# Which substitutions help an 80-residue minibinder on an N-acetylmuramoyl-L-alanine amidase?

The target is an N-acetylmuramoyl-L-alanine amidase from Eubacteriales, a member of an enzyme class that cuts bacterial cell-wall peptidoglycan. The structures and outcomes below were all computed, not measured, so any effect on binding still needs testing at the bench.

Target sequence: MSKYLIAVDSGHGMQTAGKRTPAIPKVWFGKKKGSIIHEKEFNKPTAEFLIEALKRCGFDTINVSPGTVDISLKERYTKANNVNADIFVSKHYNSQDNKWGDENGIETIISQYASDKTKRLAKLVQKELVKAHKRRDRGVKTDIESSGFNIAVLRNTKMPAILTESGFMDNLEEAKTMLDPAFQKKDAEATCVAICKYFNVKYVKPL

Starting binder: QIEDDPEFQAALRFFRRNKRAAEMVYRLLKRGRSLGQIVKFEGGEQILKTPEGRRAIDFFARHPDDRQVIIERLQRIARE

This is the structural model for those sequences.
Amino acid sequence: MSKYLIAVDSGHGMQTAGKRTPAIPKVWFGKKKGSIIHEKEFNKPTAEFLIEALKRCGFDTINVSPGTVDISLKERYTKANNVNADIFVSKHYNSQDNKWGDENGIETIISQYASDKTKRLAKLVQKELVKAHKRRDRGVKTDIESSGFNIAVLRNTKMPAILTESGFMDNLEEAKTMLDPAFQKKDAEATCVAICKYFNVKYVKPL
Amino acid sequence: QIEDDPEFQAALRFFRRNKRAAEMVYRLLKRGRSLGQIVKFEGGEQILKTPEGRRAIDFFARHPDDRQVIIERLQRIARE
Repeated sequence: MSKYLIAVDSGHGMQTAGKRTPAIPKVWFGKKKGSIIHEKEFNKPTAEFLIEALKRCGFDTINVSPGTVDISLKERYTKANNVNADIFVSKHYNSQDNKWGDENGIETIISQYASDKTKRLAKLVQKELVKAHKRRDRGVKTDIESSGFNIAVLRNTKMPAILTESGFMDNLEEAKTMLDPAFQKKDAEATCVAICKYFNVKYVKPL
Repeated sequence: QIEDDPEFQAALRFFRRNKRAAEMVYRLLKRGRSLGQIVKFEGGEQILKTPEGRRAIDFFARHPDDRQVIIERLQRIARE
């Protein structure tokens, strides 16, 4: 149906030093009290829901980080570049310092070198995510504004590329909701709506 | 106290061989961010590819109260 190819990436997060929750205070979705939940446990199912939604809407997709195998940053952006994906979308969840705190809300990150097309994609996605989740709108930011460093998958992809951060794993209220598959699906569907708008393709609701 | 820890000294030796990595780490610490964020940055993945780099990052992450000492030592290394 659609002639567009979307590259989808789920972020890393399995190392102890990686982005993660603090120890959770009680059982959450089958995770035991005291568990540390790493970012990949949120990112992977969210990316998979996004691929399902994009395919339903007629897009071709490539998952640059499939399965549980740790795929290098270079391998991720090289896969997208080699197939000439039309856009690149990386799904992440945020953290401040991995201690329970009050930082909250949604942001979408672009390269400091982002084109106008990338800025437009990011604004559409940010708007839909904020609308869907009703969380604080932290806006669209460059990687330098957000962290002070270039983000490898945004800097080295050759097509419009964005990274979303749909809430904080070290915010108690936000973290619990983000482990819920319903939240992850809503995040993916909102992202898909924005991608449909970006390409002027009709959004098809889930079955 | 941390200056006397052999693990701290091993981490400093790793960073003396990796001055750009030292700069990345102390700048993240100065921003008050977790060191886990290095996984997405250019150069950060290379720190984590070696056991020495992983151990150094894990050690610093386990010593949040020593943040300022860690910053000062890594800043000195980066400027050498």

The starting binder sat on the target through three regions. On helix 2, Met24, Arg27 and Leu28 lay against the target's Phe149, and Arg31 reached Ser147. In the loop and helix 3 that follow, Arg33, Ser34 and Gln37 ran along target residues 94–97, while Lys40 paired with Glu165. Phe41 then nestled among Ser147, Phe149 and Ile151, and helix 4 placed Glu42 by Ala152 and Asn156, and Glu45 by Ser72 and Leu73.

Each variant below was built on the working design, meaning the best one so far.

## Leu28→Glu with Phe41→Val

Leu28 lay against the target's Phe149, and Phe41 packed against Ser147, Phe149 and Ile151. Predicted engagement of the target by this variant waned sharply. The model no longer placed the binder reliably, so no new contacts can be read. A charged Glu facing an aromatic ring, and a Val too small to replace Phe, probably both hurt, but the pair can't be separated. The working design stayed as it was.

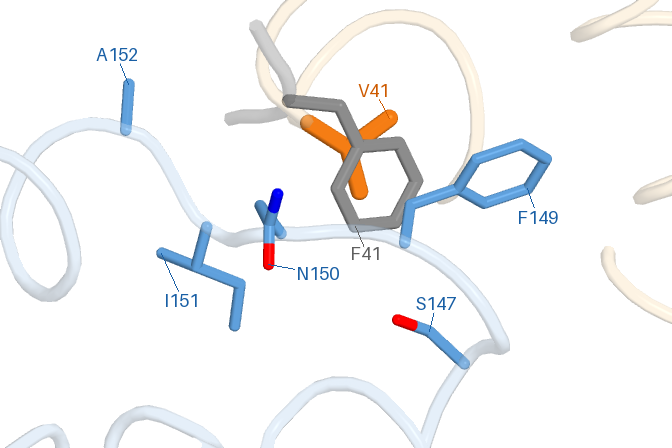
The binder's Phe41→Val substitution laid onto the earlier design's pose, with the old side chain gray, the new one orange and target residues Ser147, Phe149, Asn150, Ile151 and Ala152 blue. These views use one predicted model apiece and draw its polar contacts as dashes; the text counts only contacts that most of the models share.

## Arg33→Asn with Phe41→Gln

The Arg33 side chain hydrogen-bonded to the target's Asn94 and to the backbone of Ser95 and Ser146. Phe41 still had its apolar packing. With both changed, the predicted outcome for binding was a steep decline, again without a dependable pose. Polar Gln is a poor stand-in for an aromatic ring beside Phe149 and Ile151, which may be part of the reason. The variant was dropped.

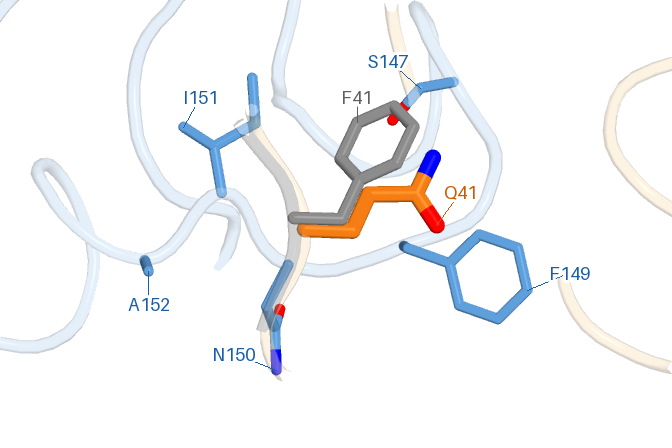
The binder's Phe41→Gln substitution near target residues Ser147, Phe149, Asn150, Ile151 and Ala152.

## Arg33→Leu

This time the same Arg33, with its hydrogen bonds to Asn94, Ser95 and Ser146, was replaced alone. Predicted affinity went up. Leu33 packed on the target's Ser147 instead, while the binder's Gln37 gained a hydrogen bond to Asn94 and Glu42 gained one to Tyr77. An uncharged side chain may simply cost less to bury here. Leu33 was carried forward.

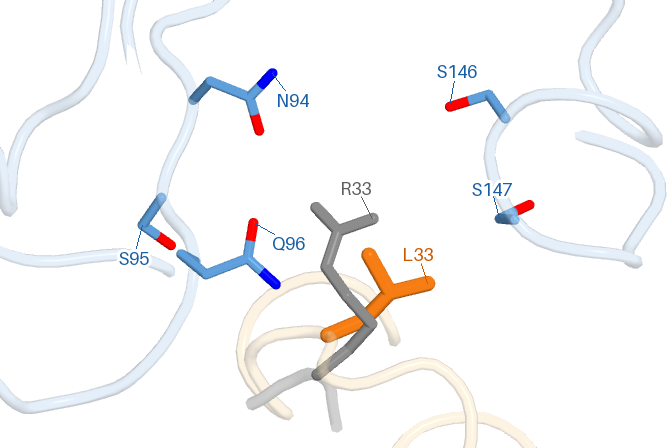
The binder's Arg33→Leu substitution near target residues Asn94, Ser95, Gln96, Ser146 and Ser147.

## Leu33→Arg with Lys40→Leu

This variant restored Arg33 and also changed Lys40, which packed on the target's His92 and Ile151 and formed a salt bridge with Glu165, despite sitting near the like-charged Lys19. Scored against the target, it showed no real change in predicted affinity. Arg33 recovered its old hydrogen bonds. Leu40 kept Ile151 but lost the salt bridge. Effects may have offset one another, though the contacts can't show that. The working design kept Leu33 and Lys40.

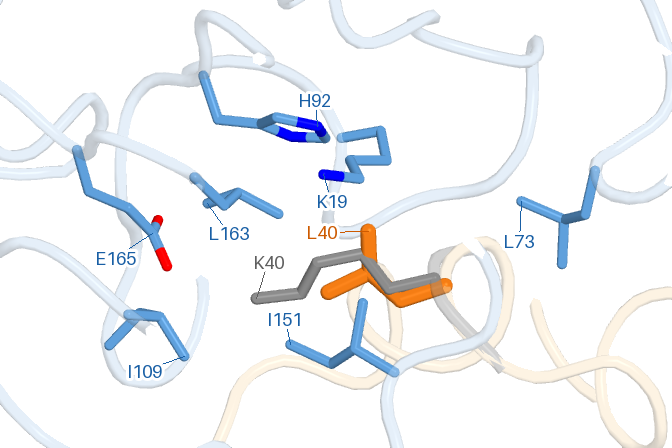
The binder's Lys40→Leu substitution near target residues Lys19, Leu73, His92, Ile109, Ile151, Leu163 and Glu165.

## Met24→Phe

Met24, on helix 2, packed against the target's Phe149. Predicted engagement by the Met24→Phe variant waned. Phe24 still touched Phe149, but the binder's Leu28 lost its own contact there, and Glu42 lost its hydrogen bond to Tyr77. The bulkier, stiffer ring may have crowded its neighbor. Met24 stayed.

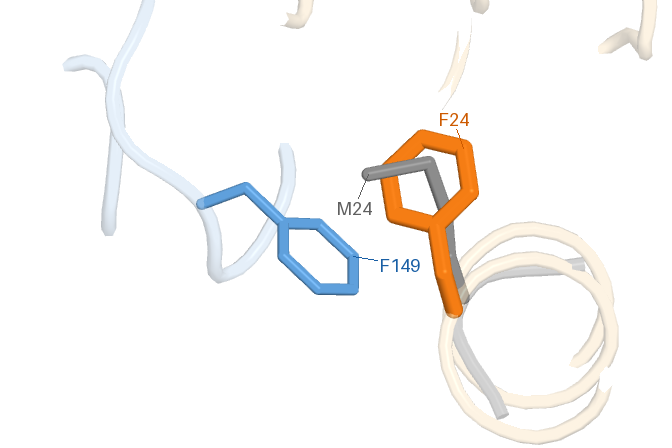
The binder's Met24→Phe substitution near target residue Phe149.

## Phe41→Tyr with Asp58→Glu

Phe41 now packed on Ser147, Phe149, Asn150 and Ile151, while Asp58 on helix 5 only grazed the target's Thr16. The predicted outcome for binding was a decline. Tyr41 kept most of its packing but lost Asn150, Glu58 held no steady contact, and Gln37 gave up its hydrogen bond to Asn94. The added hydroxyl may suit this mostly apolar spot less well, although Asp58→Glu could share the blame. Neither substitution was kept.

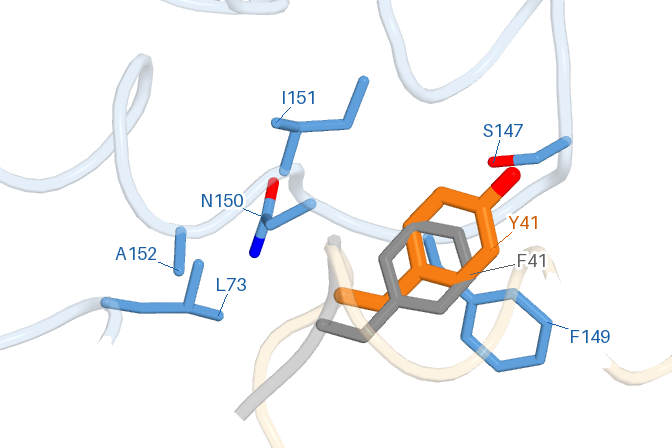
The binder's Phe41→Tyr substitution near target residues Leu73, Ser147, Phe149, Asn150, Ile151 and Ala152.

## Arg31→Gln with Glu45→Arg

The Arg31 side chain hydrogen-bonded to the backbone of the target's Ser147 and packed on it. Glu45, on helix 4, packed on Ser72 and Leu73 and bonded to the Leu73 backbone. Predicted affinity for this variant went down by a wide margin, and its pose couldn't be trusted. Gln is shorter than Arg, and Arg45 reversed a charge; either could have upset these contacts. Both original residues remained.

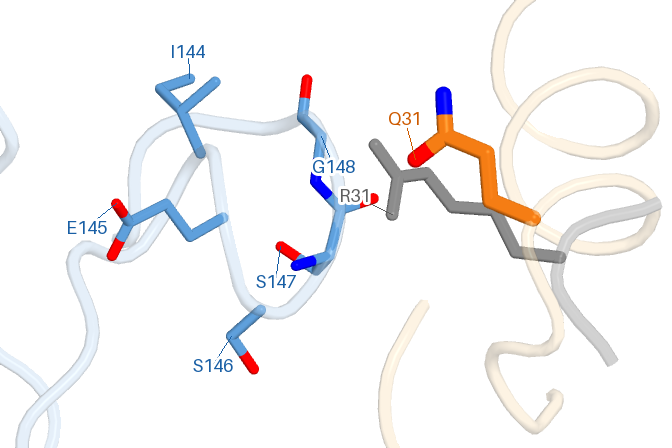
The binder's Arg31→Gln substitution laid onto the earlier design's pose, near target residues Ile144, Glu145, Ser146, Ser147 and Gly148.

## Glu42→Met

Glu42 hydrogen-bonded to the target's Tyr77 and packed on Ala152. Scored against the target, the variant showed a large predicted loss in affinity, with no reliable pose to inspect. Met can't take over Glu's hydrogen bond, which is the likeliest reason. Since this substitution came alone, the loss belongs to position 42. Glu42 was retained.

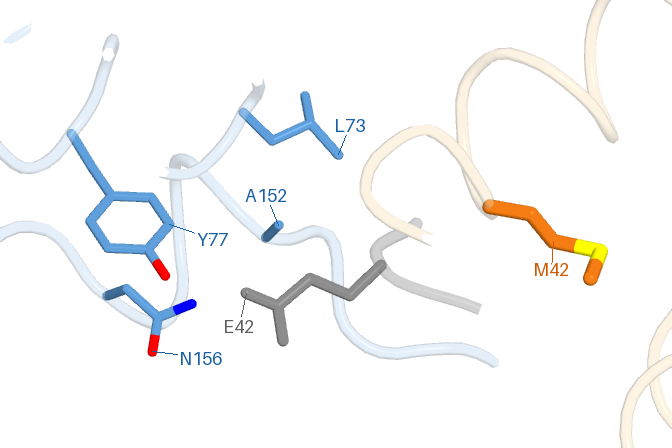
The binder's Glu42→Met substitution laid onto the earlier design's pose, near target residues Leu73, Tyr77, Ala152 and Asn156.

## Val39→His with Ala61→Ile

Val39, on helix 3, packed on the target's His12. Ala61, on helix 5, only brushed Arg20 and Asn98. Predicted engagement intensified. His39 packed on His12 and Gly13, and its side chain hydrogen-bonded to the His12 backbone and to the target's Glu39. Ile61 packed on Ala17 and Asn98. His can form polar contacts that Val can't, which plausibly helped, but the larger Ile61 may have contributed too. Both entered the working design.

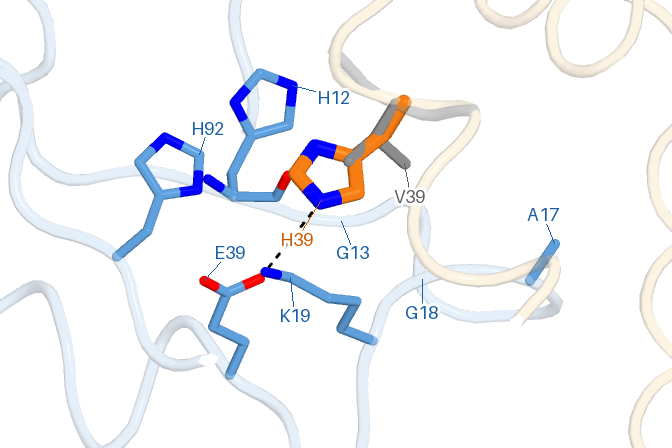
The binder's Val39→His substitution near target residues His12, Gly13, Ala17, Gly18, Lys19, Glu39 and His92.

## Leu35→Ile with Leu48→Val

Leu35 barely met the target's Ala17, while Leu48, on helix 4, packed on Met14. The predicted outcome was a decline. Val48 lost Met14, and Ile35 merely skimmed Asn98. Ser34 and Gln37 also lost hydrogen bonds to Ser95 and Asn94, even as His39 picked up contacts with Thr16 and Ala17. The smaller Val48 probably left a gap, though Leu35→Ile can't be cleared. Both Leu residues stayed.

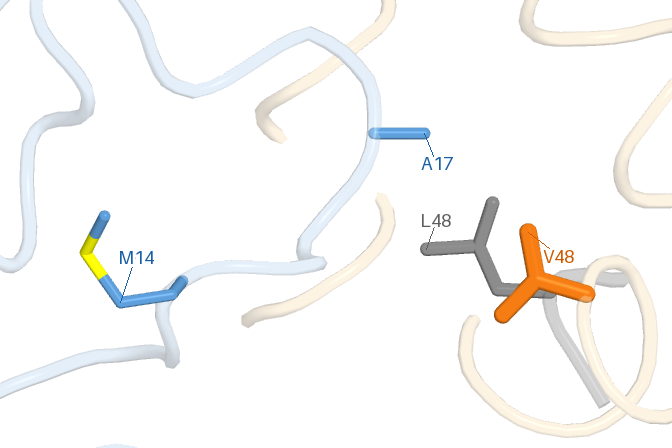
The binder's Leu48→Val substitution near target residues Met14 and Ala17.

## Gln1→Met with Leu28→Ile

Gln1 had no steady target contact; Leu28 packed on Phe149. Predicted affinity for this variant went down. Ile28 still reached Phe149 and Met1 touched nothing, but Lys40 lost His92 and Phe41 lost Asn150. Ile's different shape may have shifted the packing, but with two substitutions that remains a guess. The working design was unchanged.

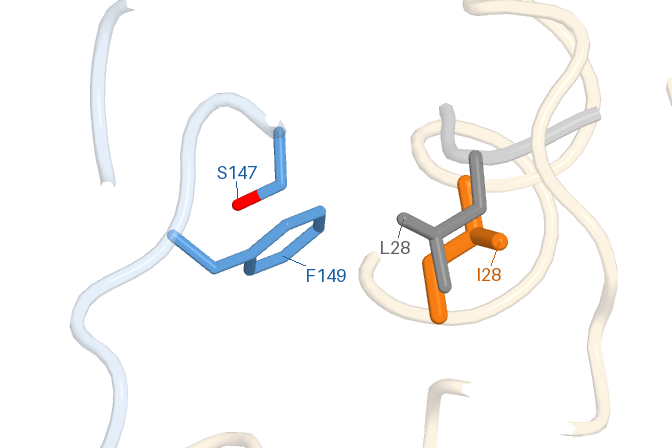
The binder's Leu28→Ile substitution near target residues Ser147 and Phe149.

## Ile38→Leu

Ile38, on helix 3, made no steady contact with the target. Scored against it, the variant showed a predicted gain in affinity. Leu38 didn't touch the target either; Lys40 gained packing on Leu163, while Gln37 lost its hydrogen bond to Asn94. These contacts don't really explain the gain. Leu38 was carried forward.

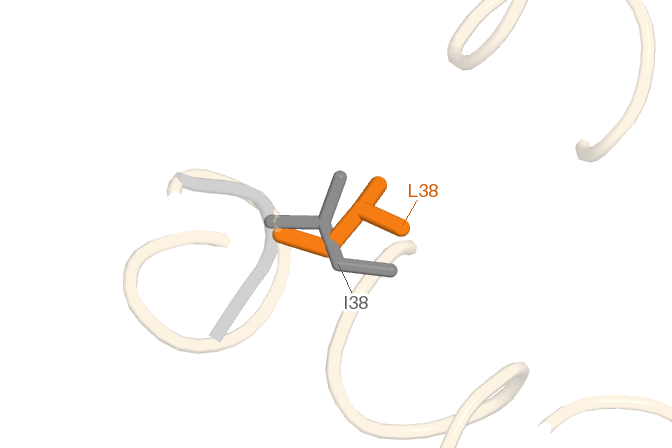
The binder's Ile38→Leu substitution, with no target residue close enough to be drawn.

## Lys40→Glu with Glu42→Asp

Lys40 held its salt bridge with the target's Glu165 and packed on His92, Ile151 and Leu163. Glu42 bonded to Tyr77 and packed on Ala152. Predicted engagement waned severely. Glu40 found a new salt bridge with Lys19 and a hydrogen bond to His12, while the shorter Asp42 swapped Tyr77 for Asn156. Losing the attraction to Glu165 probably mattered, but the shares can't be divided. Lys40 and Glu42 stayed.

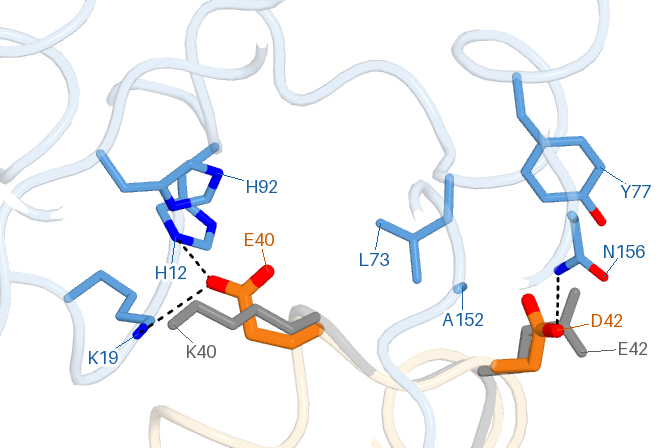
The binder's Lys40→Glu and Glu42→Asp substitutions near target residues His12, Lys19, Leu73, Tyr77, His92, Ala152 and Asn156.

## Lys40→Asn

Here Lys40, with the same salt bridge and packing, was replaced alone. The predicted outcome for binding was a decline. Asn40 kept Ile151 and the backbone hydrogen bond to Ala152 but lost Glu165, His92 and Leu163. A short, neutral side chain can't replace Lys's charge and reach, which fits the result. Lys40 was kept.

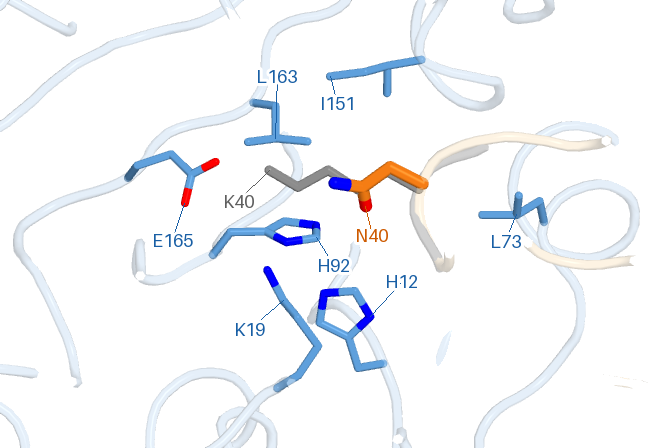
The binder's Lys40→Asn substitution near target residues His12, Lys19, Leu73, His92, Ile151, Leu163 and Glu165.

## Leu28→Met

Leu28 packed on Phe149, and this time it changed alone. Predicted affinity went down heavily. Met28 still packed on Phe149, but Lys40 lost Leu163 and Phe41 lost Asn150. Those modest shifts don't account for so large a drop. Leu28 remained.

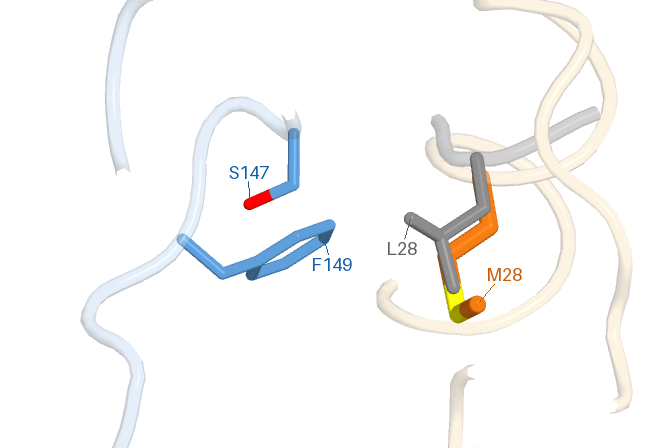
The binder's Leu28→Met substitution near target residues Ser147 and Phe149.

## Ser34→Gly with Ile61→Glu

Ser34 hydrogen-bonded to the target's Ser95 and Asn98, and its backbone bonded to that of Gln96. Ile61 packed on Ala17 and Asn98. Scored against the target, the variant showed a predicted gain in affinity. Gly34 kept only the backbone bond, Glu61 just grazed Asn98, and Asp65 lost a salt bridge with Lys99. Gln37 did gain a hydrogen bond to the Ser95 backbone. On balance contacts were lost, so they don't explain the gain. Both substitutions were carried forward.

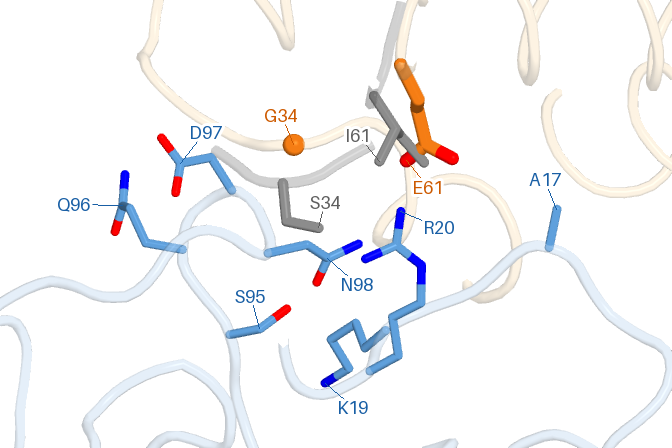
The binder's Ser34→Gly and Ile61→Glu substitutions near target residues Ala17, Lys19, Arg20, Ser95, Gln96, Asp97 and Asn98.

## Lys40→Ser with Leu48→Arg

Lys40 still paired with Glu165 and packed on Ile151, while Leu48 skimmed Thr16 and Ala17. Predicted engagement waned drastically. Ser40 kept only the backbone bond to Ala152. Arg48 packed on Ala17, but His39 lost His12 and Arg31 lost its bond to the Glu145 backbone. The missing salt bridge is a likely factor, with Arg48 a possible second. Neither was adopted.

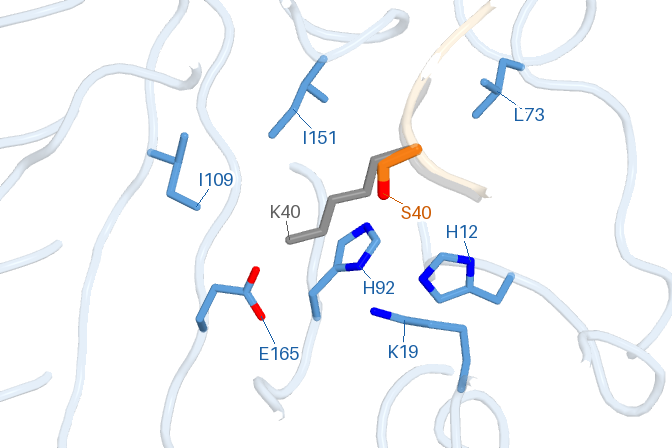
The binder's Lys40→Ser substitution near target residues His12, Lys19, Leu73, His92, Ile109, Ile151 and Glu165.

## Gly36→Gln with Lys40→Ile

Gly36 lightly touched the target's Gly18 and Lys19, and Lys40 again had its salt bridge. The predicted outcome for binding was a decline. Gln36 added packing on Gly18, Lys19, Arg20 and Asn98, and Ile40 kept Ile151 but lost Glu165. The extra contacts evidently didn't compensate, perhaps because the charge pairing was gone. The working design stood.

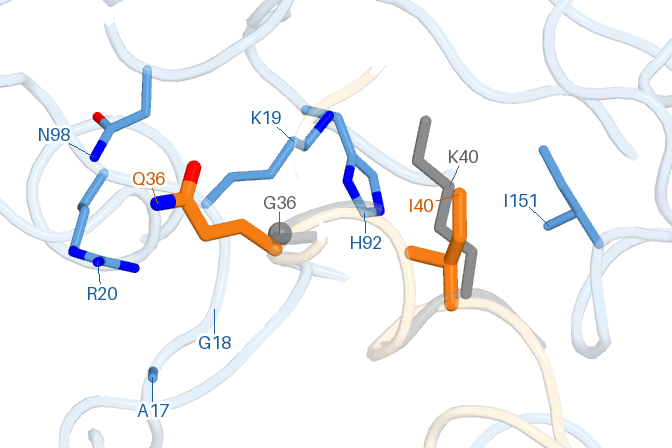
The binder's Gly36→Gln and Lys40→Ile substitutions near target residues Ala17, Gly18, Lys19, Arg20, His92, Asn98 and Ile151.

## The final design

The best design overall was the Ser34→Gly with Ile61→Glu variant, which also carried Leu33, Leu38 and His39. It was predicted to bind far better than the starting binder.

Final binder: QIEDDPEFQAALRFFRRNKRAAEMVYRLLKRGLGLGQLHKFEGGEQILKTPEGRRAIDFFERHPDDRQVIIERLQRIARE

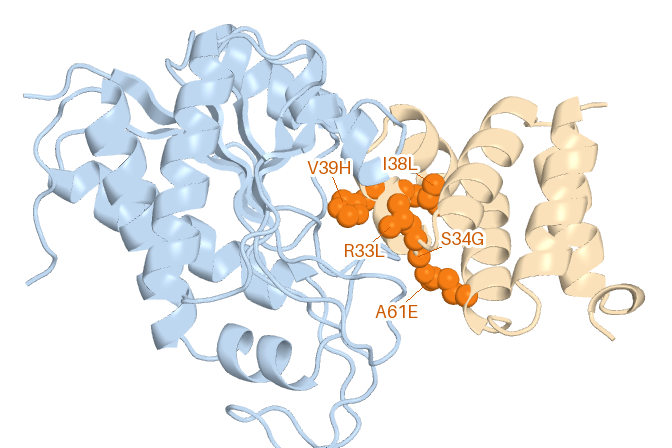
The whole final complex, with the target pale blue, the binder pale orange and the side chains that differ from the start shown as orange spheres.

## What this target wants from a binder

The predictions favor an apolar group around the target's Phe149: Met24, Leu28 and Phe41. Close substitutes fared worse even when they kept touching it. Met24→Phe and Leu28→Met showed this alone; every change at Phe41 came with a partner, so that evidence is softer.

They also favor a long, positive side chain at position 40 to pair with Glu165. Asn alone was worse, and Glu, Ser and Ile were worse in company. Leu held level only alongside Arg33. At position 42, Glu suits Tyr77 and Ala152; Met was much worse, and Asp was too when paired with Lys40→Glu. Arg31 and Glu45 look worth keeping, though they were only tested together.

Elsewhere there was room to improve. Leu beat Arg at position 33, His at 39 looks promising, and Leu at 38 helped without touching the target. Gly34 and Glu61 came as a pair, so neither can claim the gain. The broad lesson is to avoid charged or polar swaps beside Phe149 and the loss of positive charge near Glu165, and not to judge a substitution by its number of contacts alone.